# Designing a minibinder against a Thalassobaculum ribbon-helix-helix protein

The target is a ribbon-helix-helix domain-containing protein from Thalassobaculum.

Target sequence: MQEADLNSDGKNRHRLRRNVTIGERRTSVSLEGHVWLGLSDVCQREAIDIDALCTEVDRRRVRSSMSSALRVFLLLYFRGLAEAIGNHHAAGRPDGAGHLAMALDVFSAGEQLREAA

Starting binder sequence: SSSVFSYLLLLMSTISKDPETAKNFKEAFGPGSTLGEFLGELATLFKGAYDDEDKEKIEKEDLEYMEKAAEAFDKYLSGGLTDSELLEELASI

The predicted pose of the binder on its target:
């Protein structure tokens, strides 16, 4: 029931270390609680589990740490949602097709530019 | 919705405090992209959405947050805030 015996006053601000499976290997990732919640929110929206999401980010990662990569990806994903909401307010629907793919593509492009420099 | 914008701003505050992530974030947008250019683009997008939004259909608490964020972006776009000052102001809403 609750590993919520965690310190609740600092829970979302503290970095939490969790293991994720990327491909077939376990790796340890440290992220703030609210970042883990954001990744879970992406998983819900995209019907993908956390290991699969982390695997997709890792496949596009070049030199950034996994923690940094996940934070950047997450920002790009929610930026895409914000853009869709802003663009669809007159249409009355926030069409969301391809938000995950688009965020991964933008993330990948940034990673590739650093490699090609 | 307003929760998407709120979370985006929290992420930006988090990223600004982690030097590796801030560096990698700047590079995510291609050659010549900077944090300032990204923040300017975000400010423009947010202001456009805010100005066009049917504010009567938005919950009061969400609208108050959006108004404060819009004011911060206005200051930023007019050159009255640095990148860091904008992020601090947004985090304080």
């Amino acid at each position: 029931m609750q590993e919520a015996d965690l310190n609740s006053d600092g829970k979302n601000r503290h970095r939490l270390r969790r293991n994720v499976t990327i491909g077939e290997r376990r790796t340890s990732v440290s992220l703030e609680g609210h970042v883990w919640l954001g990744l879970s929110d992406v998983c819900q929206r995209e019907a993908i589990d956390i290991d699969a999401l982390c695997t997709e980010v890792d496949r596009r990662r070049v030199r950034s740490s996994m923690s940094s990569a996940l934070r950047v990806f997450l920002l790009l994903y929610f930026r895409g949602l914000a853009e869709a909401i802003g663009n669809h307010h007159a249409a009355g629907r926030p069409d969301g097709a391809g938000h995950l793919a688009m965020a991964l593509d933008v993330f990948s492009a940034g990673e590739q530019l650093r490699e090609a420099a | 919705s307003s929760s998407v914008f709120s979370y985006l701003l929290l992420l930006m505050s988090t990223i600004s405090k982690d030097p590796e992530t801030a560096k990698n974030f700047k590079e995510a947008f291609g050659p010549g992209s900077t944090l300032g250019e990204f923040l300017g683009e975000l400010a423009t997008l947010f202001k456009g959405a805010y100005d066009d939004e049917d504010k009567e259909k938005i919950e009061k608490e969400d609208l108050e947050y959006m108004e404060k964020a819009a004011e911060a972006f206005d200051k930023y776009l007019s050159g009255g805030l640095t990148d860091s000052e904008l992020l601090e102001e947004l985090a304080s809403i």

None of these binders has been made or assayed, so every structure and binding effect described here is a computed prediction.

## Binder helices 1 and 2

Round 1 applies T14I + S16L + L45I to the starting binder, and the result ranks higher. In helix 1, Ile14 gives up threonine's hydrogen bond to the target's His34 but still lies against target Glu32 and His34 and now reaches Arg13. Leu16 makes no lasting contact, and Ile45 in helix 3 only grazes the target. Extra nonpolar contact at position 14 may help, though its share cannot be separated. All three substitutions are kept.

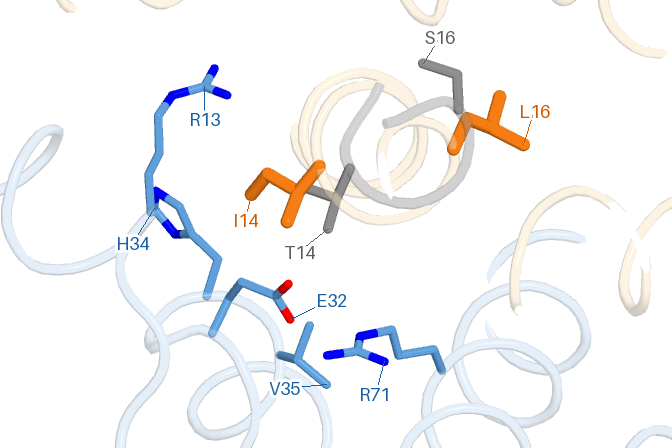
T14I and S16L near target Arg13, Glu32 and His34, with old side chains in gray, new ones in orange and target residues in blue. Each close-up shows one of several predicted models, with close polar atoms joined by dashes; the discussion ignores those that don't recur across predictions.

Round 2 tries D18N + E20H + F29Y, which ranks far lower than the best design so far. The binder can no longer be placed reliably. The substitutions remove Asp18, which forms salt bridges with target Arg15 and Arg71, and Glu20, which hydrogen-bonds to the backbone and side chain of target Ser65. Losing these acidic anchors is a plausible cause, and the set is discarded.

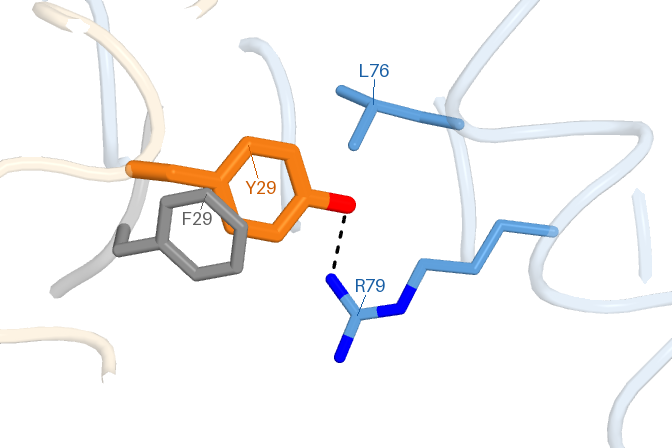
F29Y beside target Leu76 and Arg79.

In round 3, E20Q + A28N + D62K is expected to give a weaker binder and is dropped. Gln20 resembles glutamate in shape but lacks its charge, and the hydrogen bonds to target Ser65 disappear. Asn28 presses a polar amide against target Val72 and Gly110, while Lys62 hardly meets the target. Either helix 2 substitution could account for the decline.

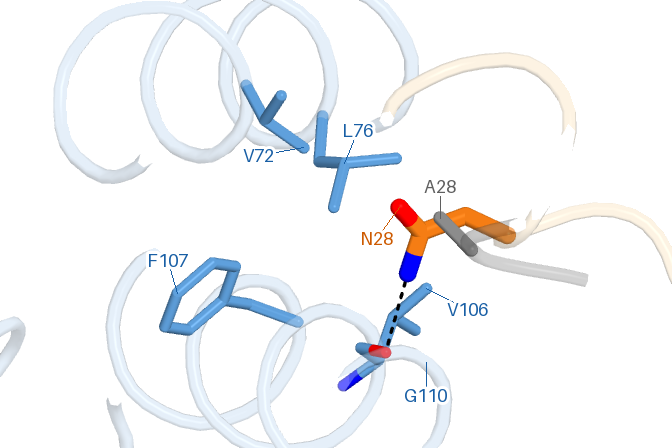
A28N among target Val72, Leu76, Val106 and Gly110.

Round 4 introduces Y7F + L11F + E61I, predicted to be strongly deleterious. Without a hydroxyl, binder residue 7 loses its hydrogen bonds to the backbone of target His34 and Gly38. The bulkier Phe11 shifts from target Leu75 toward Gly38 and Phe78, and Ile61 stays clear of the target. Lost polar contacts and crowding are both possible explanations. None of these substitutions is retained.

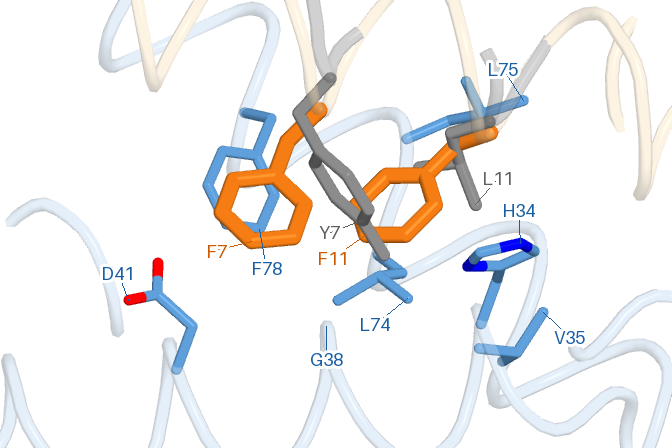
Y7F and L11F near target His34, Gly38, Leu74 and Phe78.

## The target surface around Leu75

Round 5, F5I + G30F, ranks higher. Neither new side chain explains this directly: Ile5 has less contact with target Ala82 and Ile85 than phenylalanine had, and Phe30, in a loop, has no persistent partner. Elsewhere, binder Leu16 now meets target Leu75, and binder Phe25 gains target Val72 and Leu76, suggesting a slightly different fit. The pair joins the best design so far.

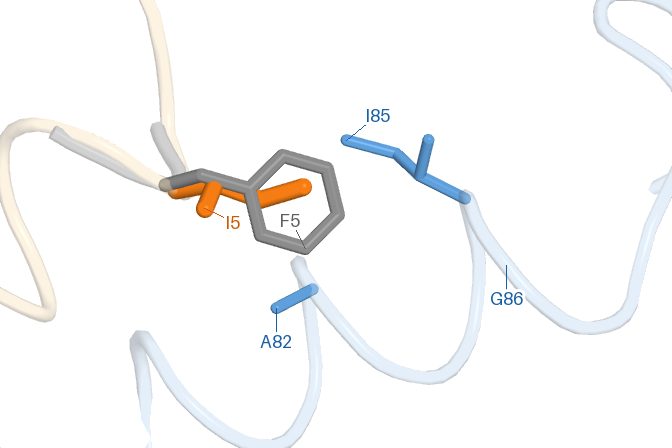
F5I near target Ala82, Ile85 and Gly86.

Round 6 makes M12S alone, and the variant is expected to be a weaker binder. Methionine and serine both only brush target Leu75, so the contacts offer little explanation. Serine is smaller and less favorable in a helix, and may support helix 1 less well. Met12 stays.

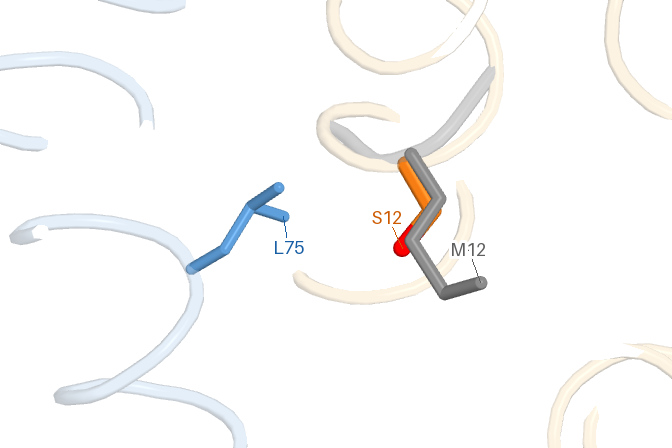
M12S beside target Leu75.

In round 7, F25H is predicted to be severely deleterious. Binder Phe25 rests on target Val72, Leu75 and Leu76, and with histidine there no dependable binding position emerges. This all-aliphatic patch offers no side-chain partner for histidine's ring nitrogens, so it probably requires a nonpolar residue. The substitution is rejected.

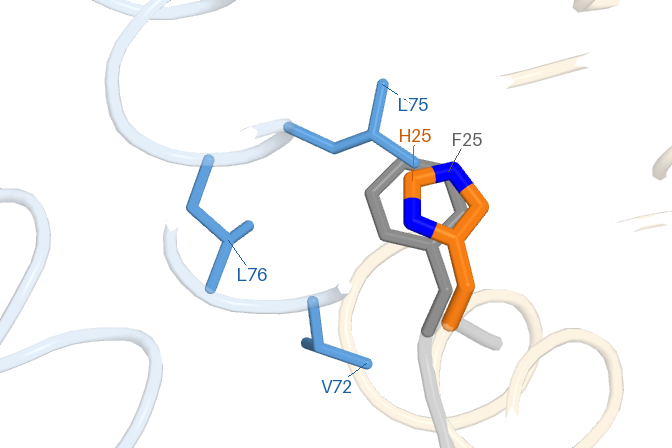
F25H facing target Val72, Leu75 and Leu76.

Round 8 combines E20W + F25L + E61D and ranks much lower. Trp20 skims the region around target Ser65 without glutamate's hydrogen bonds. Leu25 holds target Val72 and Leu75 but lets go of Leu76, and a new backbone hydrogen bond from Asp61 to target Arg13 does not rescue the design. The loss of Glu20 is again a suspect, and the set is dropped.

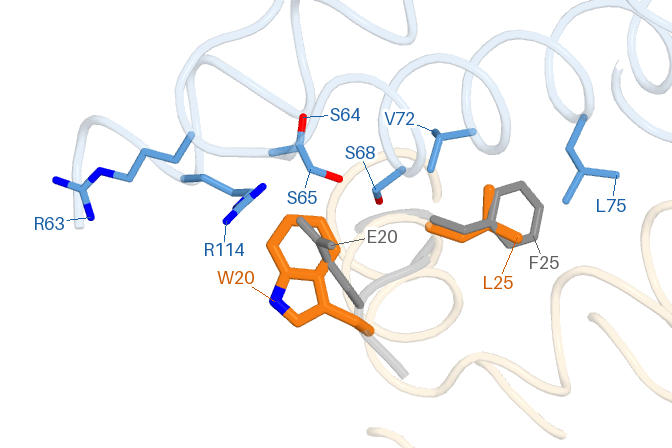
E20W and F25L near target Ser65, Ser68, Val72 and Leu75.

In round 9, L8E is expected to make a stronger binder. Like the leucine it replaces in helix 1, Glu8 lies against target Phe78 and Arg79, and it adds a salt bridge to that arginine. Binder Leu11 also gains contact with Phe78. Glutamate probably suits this site because its carbon stem preserves contact while its tip pairs with the positive charge. L8E is carried forward.

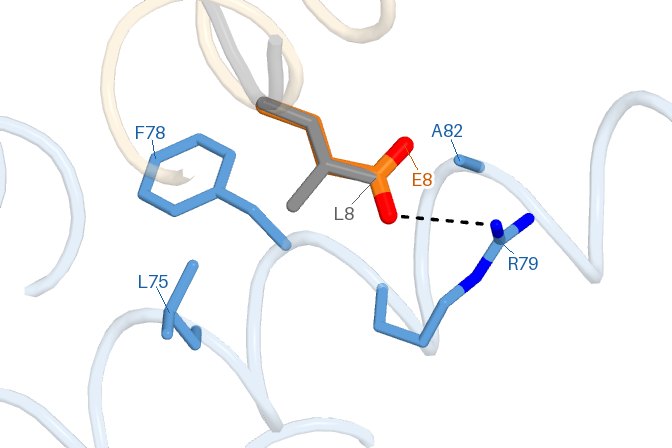
L8E beside target Phe78 and Arg79.

## The polar rim and the middle of helix 1

Round 10 tries I5Q + D18G + E20L, predicted to be highly deleterious. The binder adopts a different pose, in which Gln5 and Leu20 only glance off the target. Gly18 cannot keep the salt bridge to target Arg15, nor can Leu20 hydrogen-bond to target Ser65. As in round 2, the two acids may be helping to orient the binder. The substitutions are not kept.

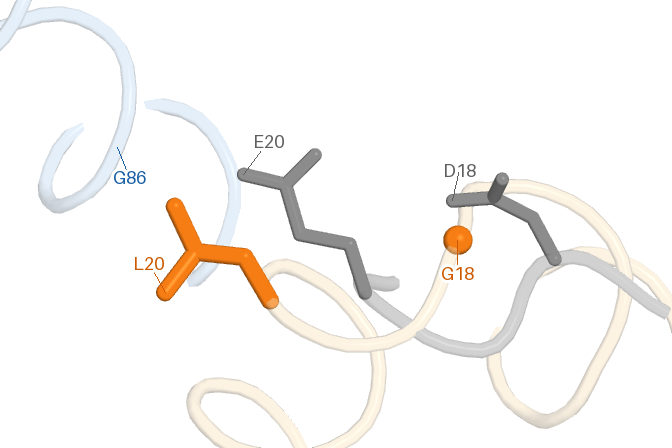
E20L and D18G with target Gly86, the old binder laid onto the new pose.

Round 11 makes N24E, which ranks far lower. Asn24 in helix 2 hydrogen-bonds to target Ser68 and Arg114. Glu24 forms a salt bridge with Arg114, but loses the Ser68 bond and comes close to the target's negatively charged Glu111. Binder Asp18 also loses its link to target Arg15. A new salt bridge apparently cannot pay for repulsion and lost bonds, so Asn24 remains.

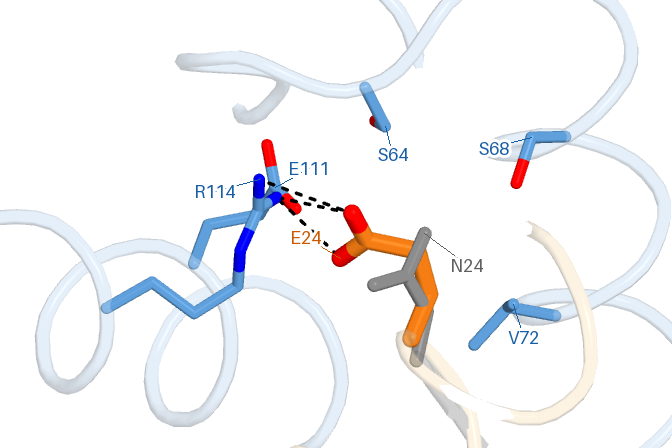
N24E among target Ser68, Glu111 and Arg114.

In round 12, Y7K + A28N + L35R is expected to give a much weaker binder. The model finds no trustworthy arrangement of the complex. Tyr7's bonds to the target backbone are given up, polar Asn28 replaces an alanine resting on target Leu76, and Arg35 puts a charge at a helix 3 position outside the interface. The cause cannot be assigned, and all three are set aside.

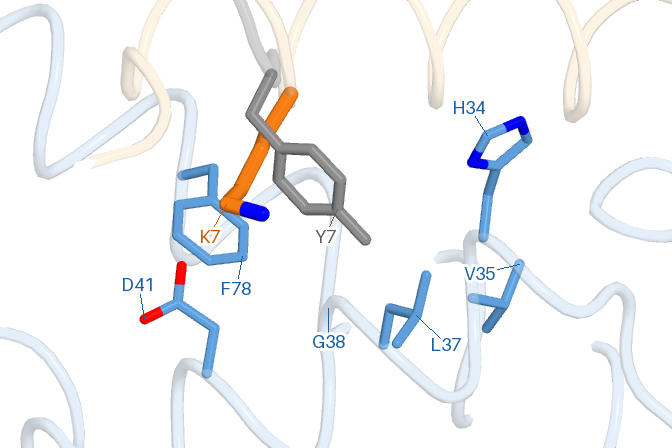
Y7K near target His34, Gly38, Asp41 and Phe78.

Round 13, I15V + F25L, is predicted to be roughly neutral. Val15 keeps target Arg71 but loses Val35 and Leu75, and Leu25 again loses target Leu76. In possible compensation, binder Leu11 reaches Leu75, and binder Asp18 and Thr21 make polar bonds to Arg71. Leu25 is thus tolerated here, which points toward the other substitutions as the trouble in round 8. The best design so far is unchanged.

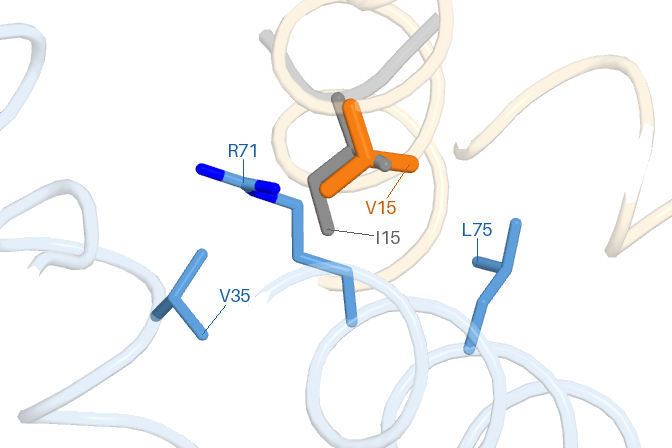
I15V near target Val35, Arg71 and Leu75.

Round 14 tests L11M, and the variant ranks lower. Leu11 sits against target Leu74 and Phe78, whereas methionine keeps Leu74 but trades Phe78 for His34 and Val35. Binder Ala28 and Glu61 also lose contacts. Together with round 4, this suggests that the site prefers leucine's particular shape over other hydrophobic residues. Leu11 is retained.

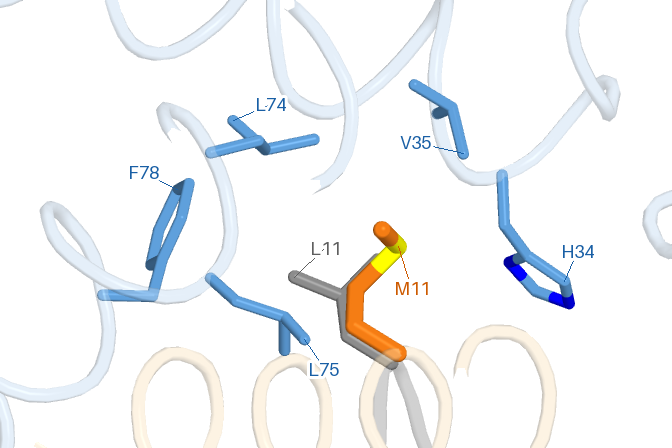
L11M among target His34, Val35, Leu74 and Phe78.

In round 15, I15F + E20L is predicted to be markedly deleterious. The binder shifts, and neither new residue stays in touch with the target. Ile15's contacts with target Val35, Arg71 and Leu75 vanish, as do Glu20's bonds to target Ser65. The ring may be too large for position 15, but losing Glu20 could be enough by itself. Both are discarded.

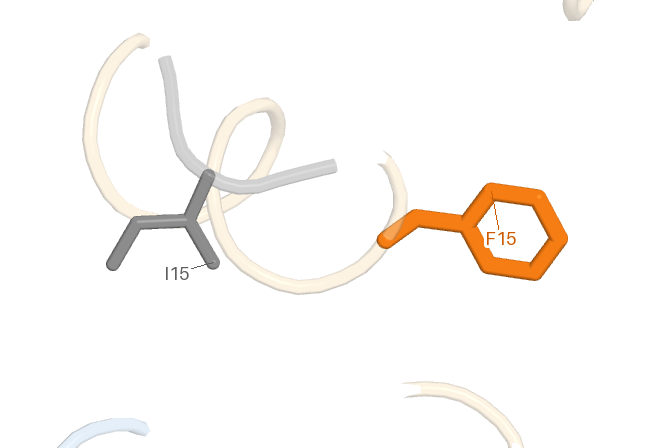
I15F, with the old binder laid onto the new pose and no target residue close enough to draw.

## The flanks and the hydrophobic center

Round 16 brings Y7R + T21S + E27F, expected to yield a stronger binder. Arg7 gives up tyrosine's bonds to the target backbone, but lies along target Leu37, Gly38 and Phe78 and forms a salt bridge with Asp41. Ser21 hydrogen-bonds to target Arg71, and binder Asp18 switches from target Arg15 to Arg71 as well. Phe27 covers target Gly110, Leu113, Arg114 and Ala117, a stretch that glutamate scarcely engaged. Any of these could contribute, and all three substitutions are adopted. Lys7 in round 12 came with different companions, so it does not show that arginine is uniquely suitable.

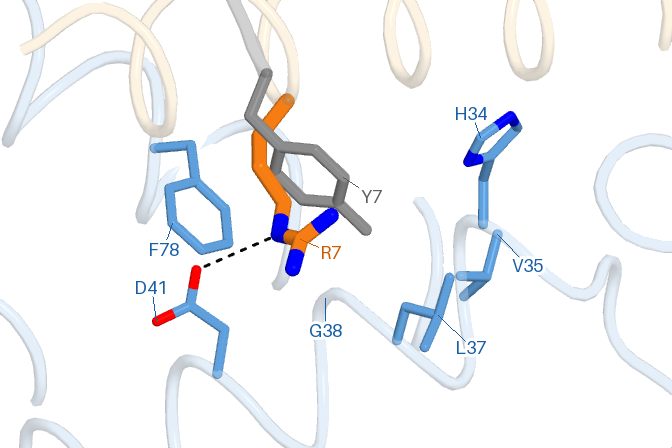
Y7R beside target Leu37, Gly38, Asp41 and Phe78.

In round 17, L10E + F25Y + A28E ranks far lower and is rejected. No reliable complex is predicted. Leu10 had rested on target His34, Phe25 on target Val72, Leu75 and Leu76, and Ala28 on target Leu76 and Val106. Each substitution adds a charge or hydroxyl to a nonpolar contact, where shedding water would probably be costly.

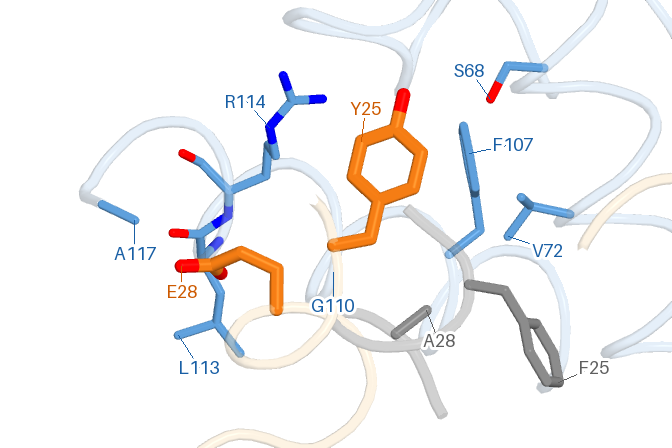
A28E and F25Y near target Val72, Phe107 and Gly110, the variant laid onto the earlier design's pose.

Round 18 makes I15L, which ranks about level with the best design so far. Leu15 keeps isoleucine's contacts with target Arg71 and Leu75 and adds Val72, while binder Leu11 loses Leu75 and binder Ile14 loses target Val35. Gains and losses seem to cancel, and Ile15 stays.

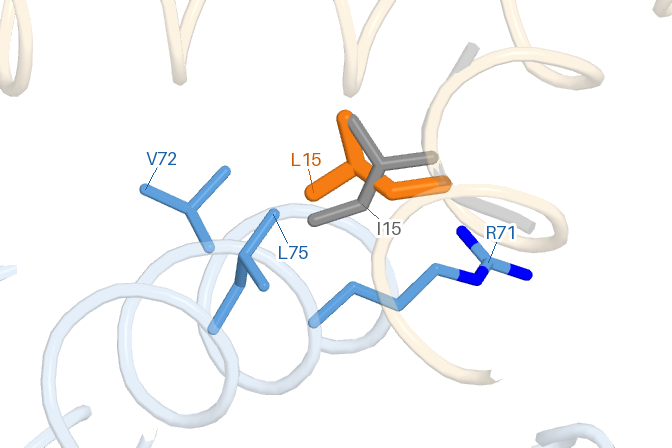
I15L beside target Arg71, Val72 and Leu75.

In round 19, L10V + L11A + I15P is expected to produce a far weaker binder. The binder docks differently: Val10 leaves target His34, Ala11 loses the pocket formed by target Val35, Leu74, Leu75 and Phe78, and Pro15 ends up against target Arg79. Smaller side chains and a helix-disrupting proline probably undermine the binding face of helix 1. The set is dropped.

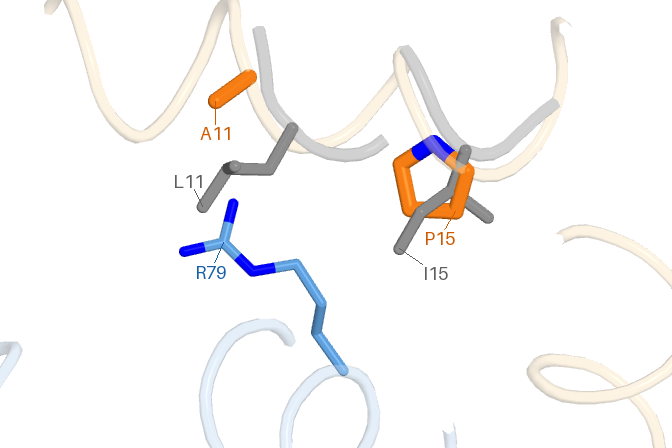
L11A and I15P near target Arg79, the old binder laid onto the new pose.

## The complex as a whole

The best design overall comes from round 16 and carries F5I + Y7R + L8E + T14I + S16L + T21S + E27F + G30F + L45I. It ranks far higher than the starting binder, and its interface is predicted with confidence.

Final binder sequence: SSSVISRELLLMSIILKDPESAKNFKFAFFPGSTLGEFLGELATIFKGAYDDEDKEKIEKEDLEYMEKAAEAFDKYLSGGLTDSELLEELASI

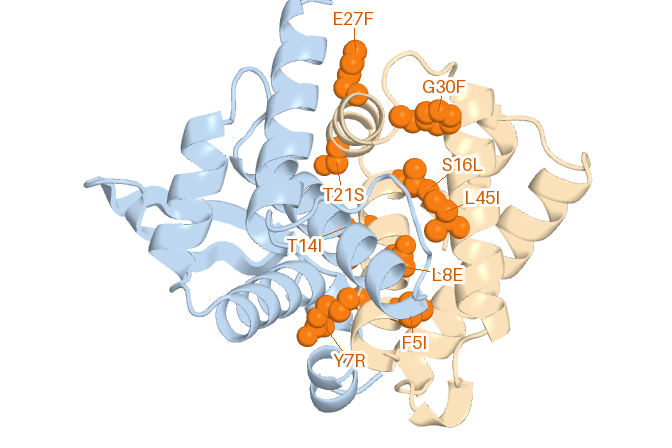
The whole final complex, with the target in pale blue, the binder in pale orange and side chains that differ from the start as orange spheres.

## What the target wants from a binder

The predictions favor a nonpolar center from binder helices 1 and 2, laid over target Leu74, Leu75, Leu76 and Phe78. Leucine does best at binder position 11, and methionine beats serine at 12. Position 15 accepts isoleucine, leucine or, alongside Leu25, valine. Position 25 appears to need a fully nonpolar side chain, and small alanine suits 28.

Around this center, they favor polar partners matched to the target: Glu8 for target Arg79, Asp18 for Arg71, Glu20 for Ser65, and neutral Asn24 for Ser68 and Arg114. Every variant lacking Glu20 ranks lower, although that residue is never changed alone. Binder Arg7, paired with target Asp41, and binder Ile14, Ser21 and Phe27 also fit well, but each is supported only as part of a group.

The predictions argue against polar groups at binder positions 25 and 28, a negative charge at 24 beside target Glu111, and substitutions that strip or bend the binding face of helix 1.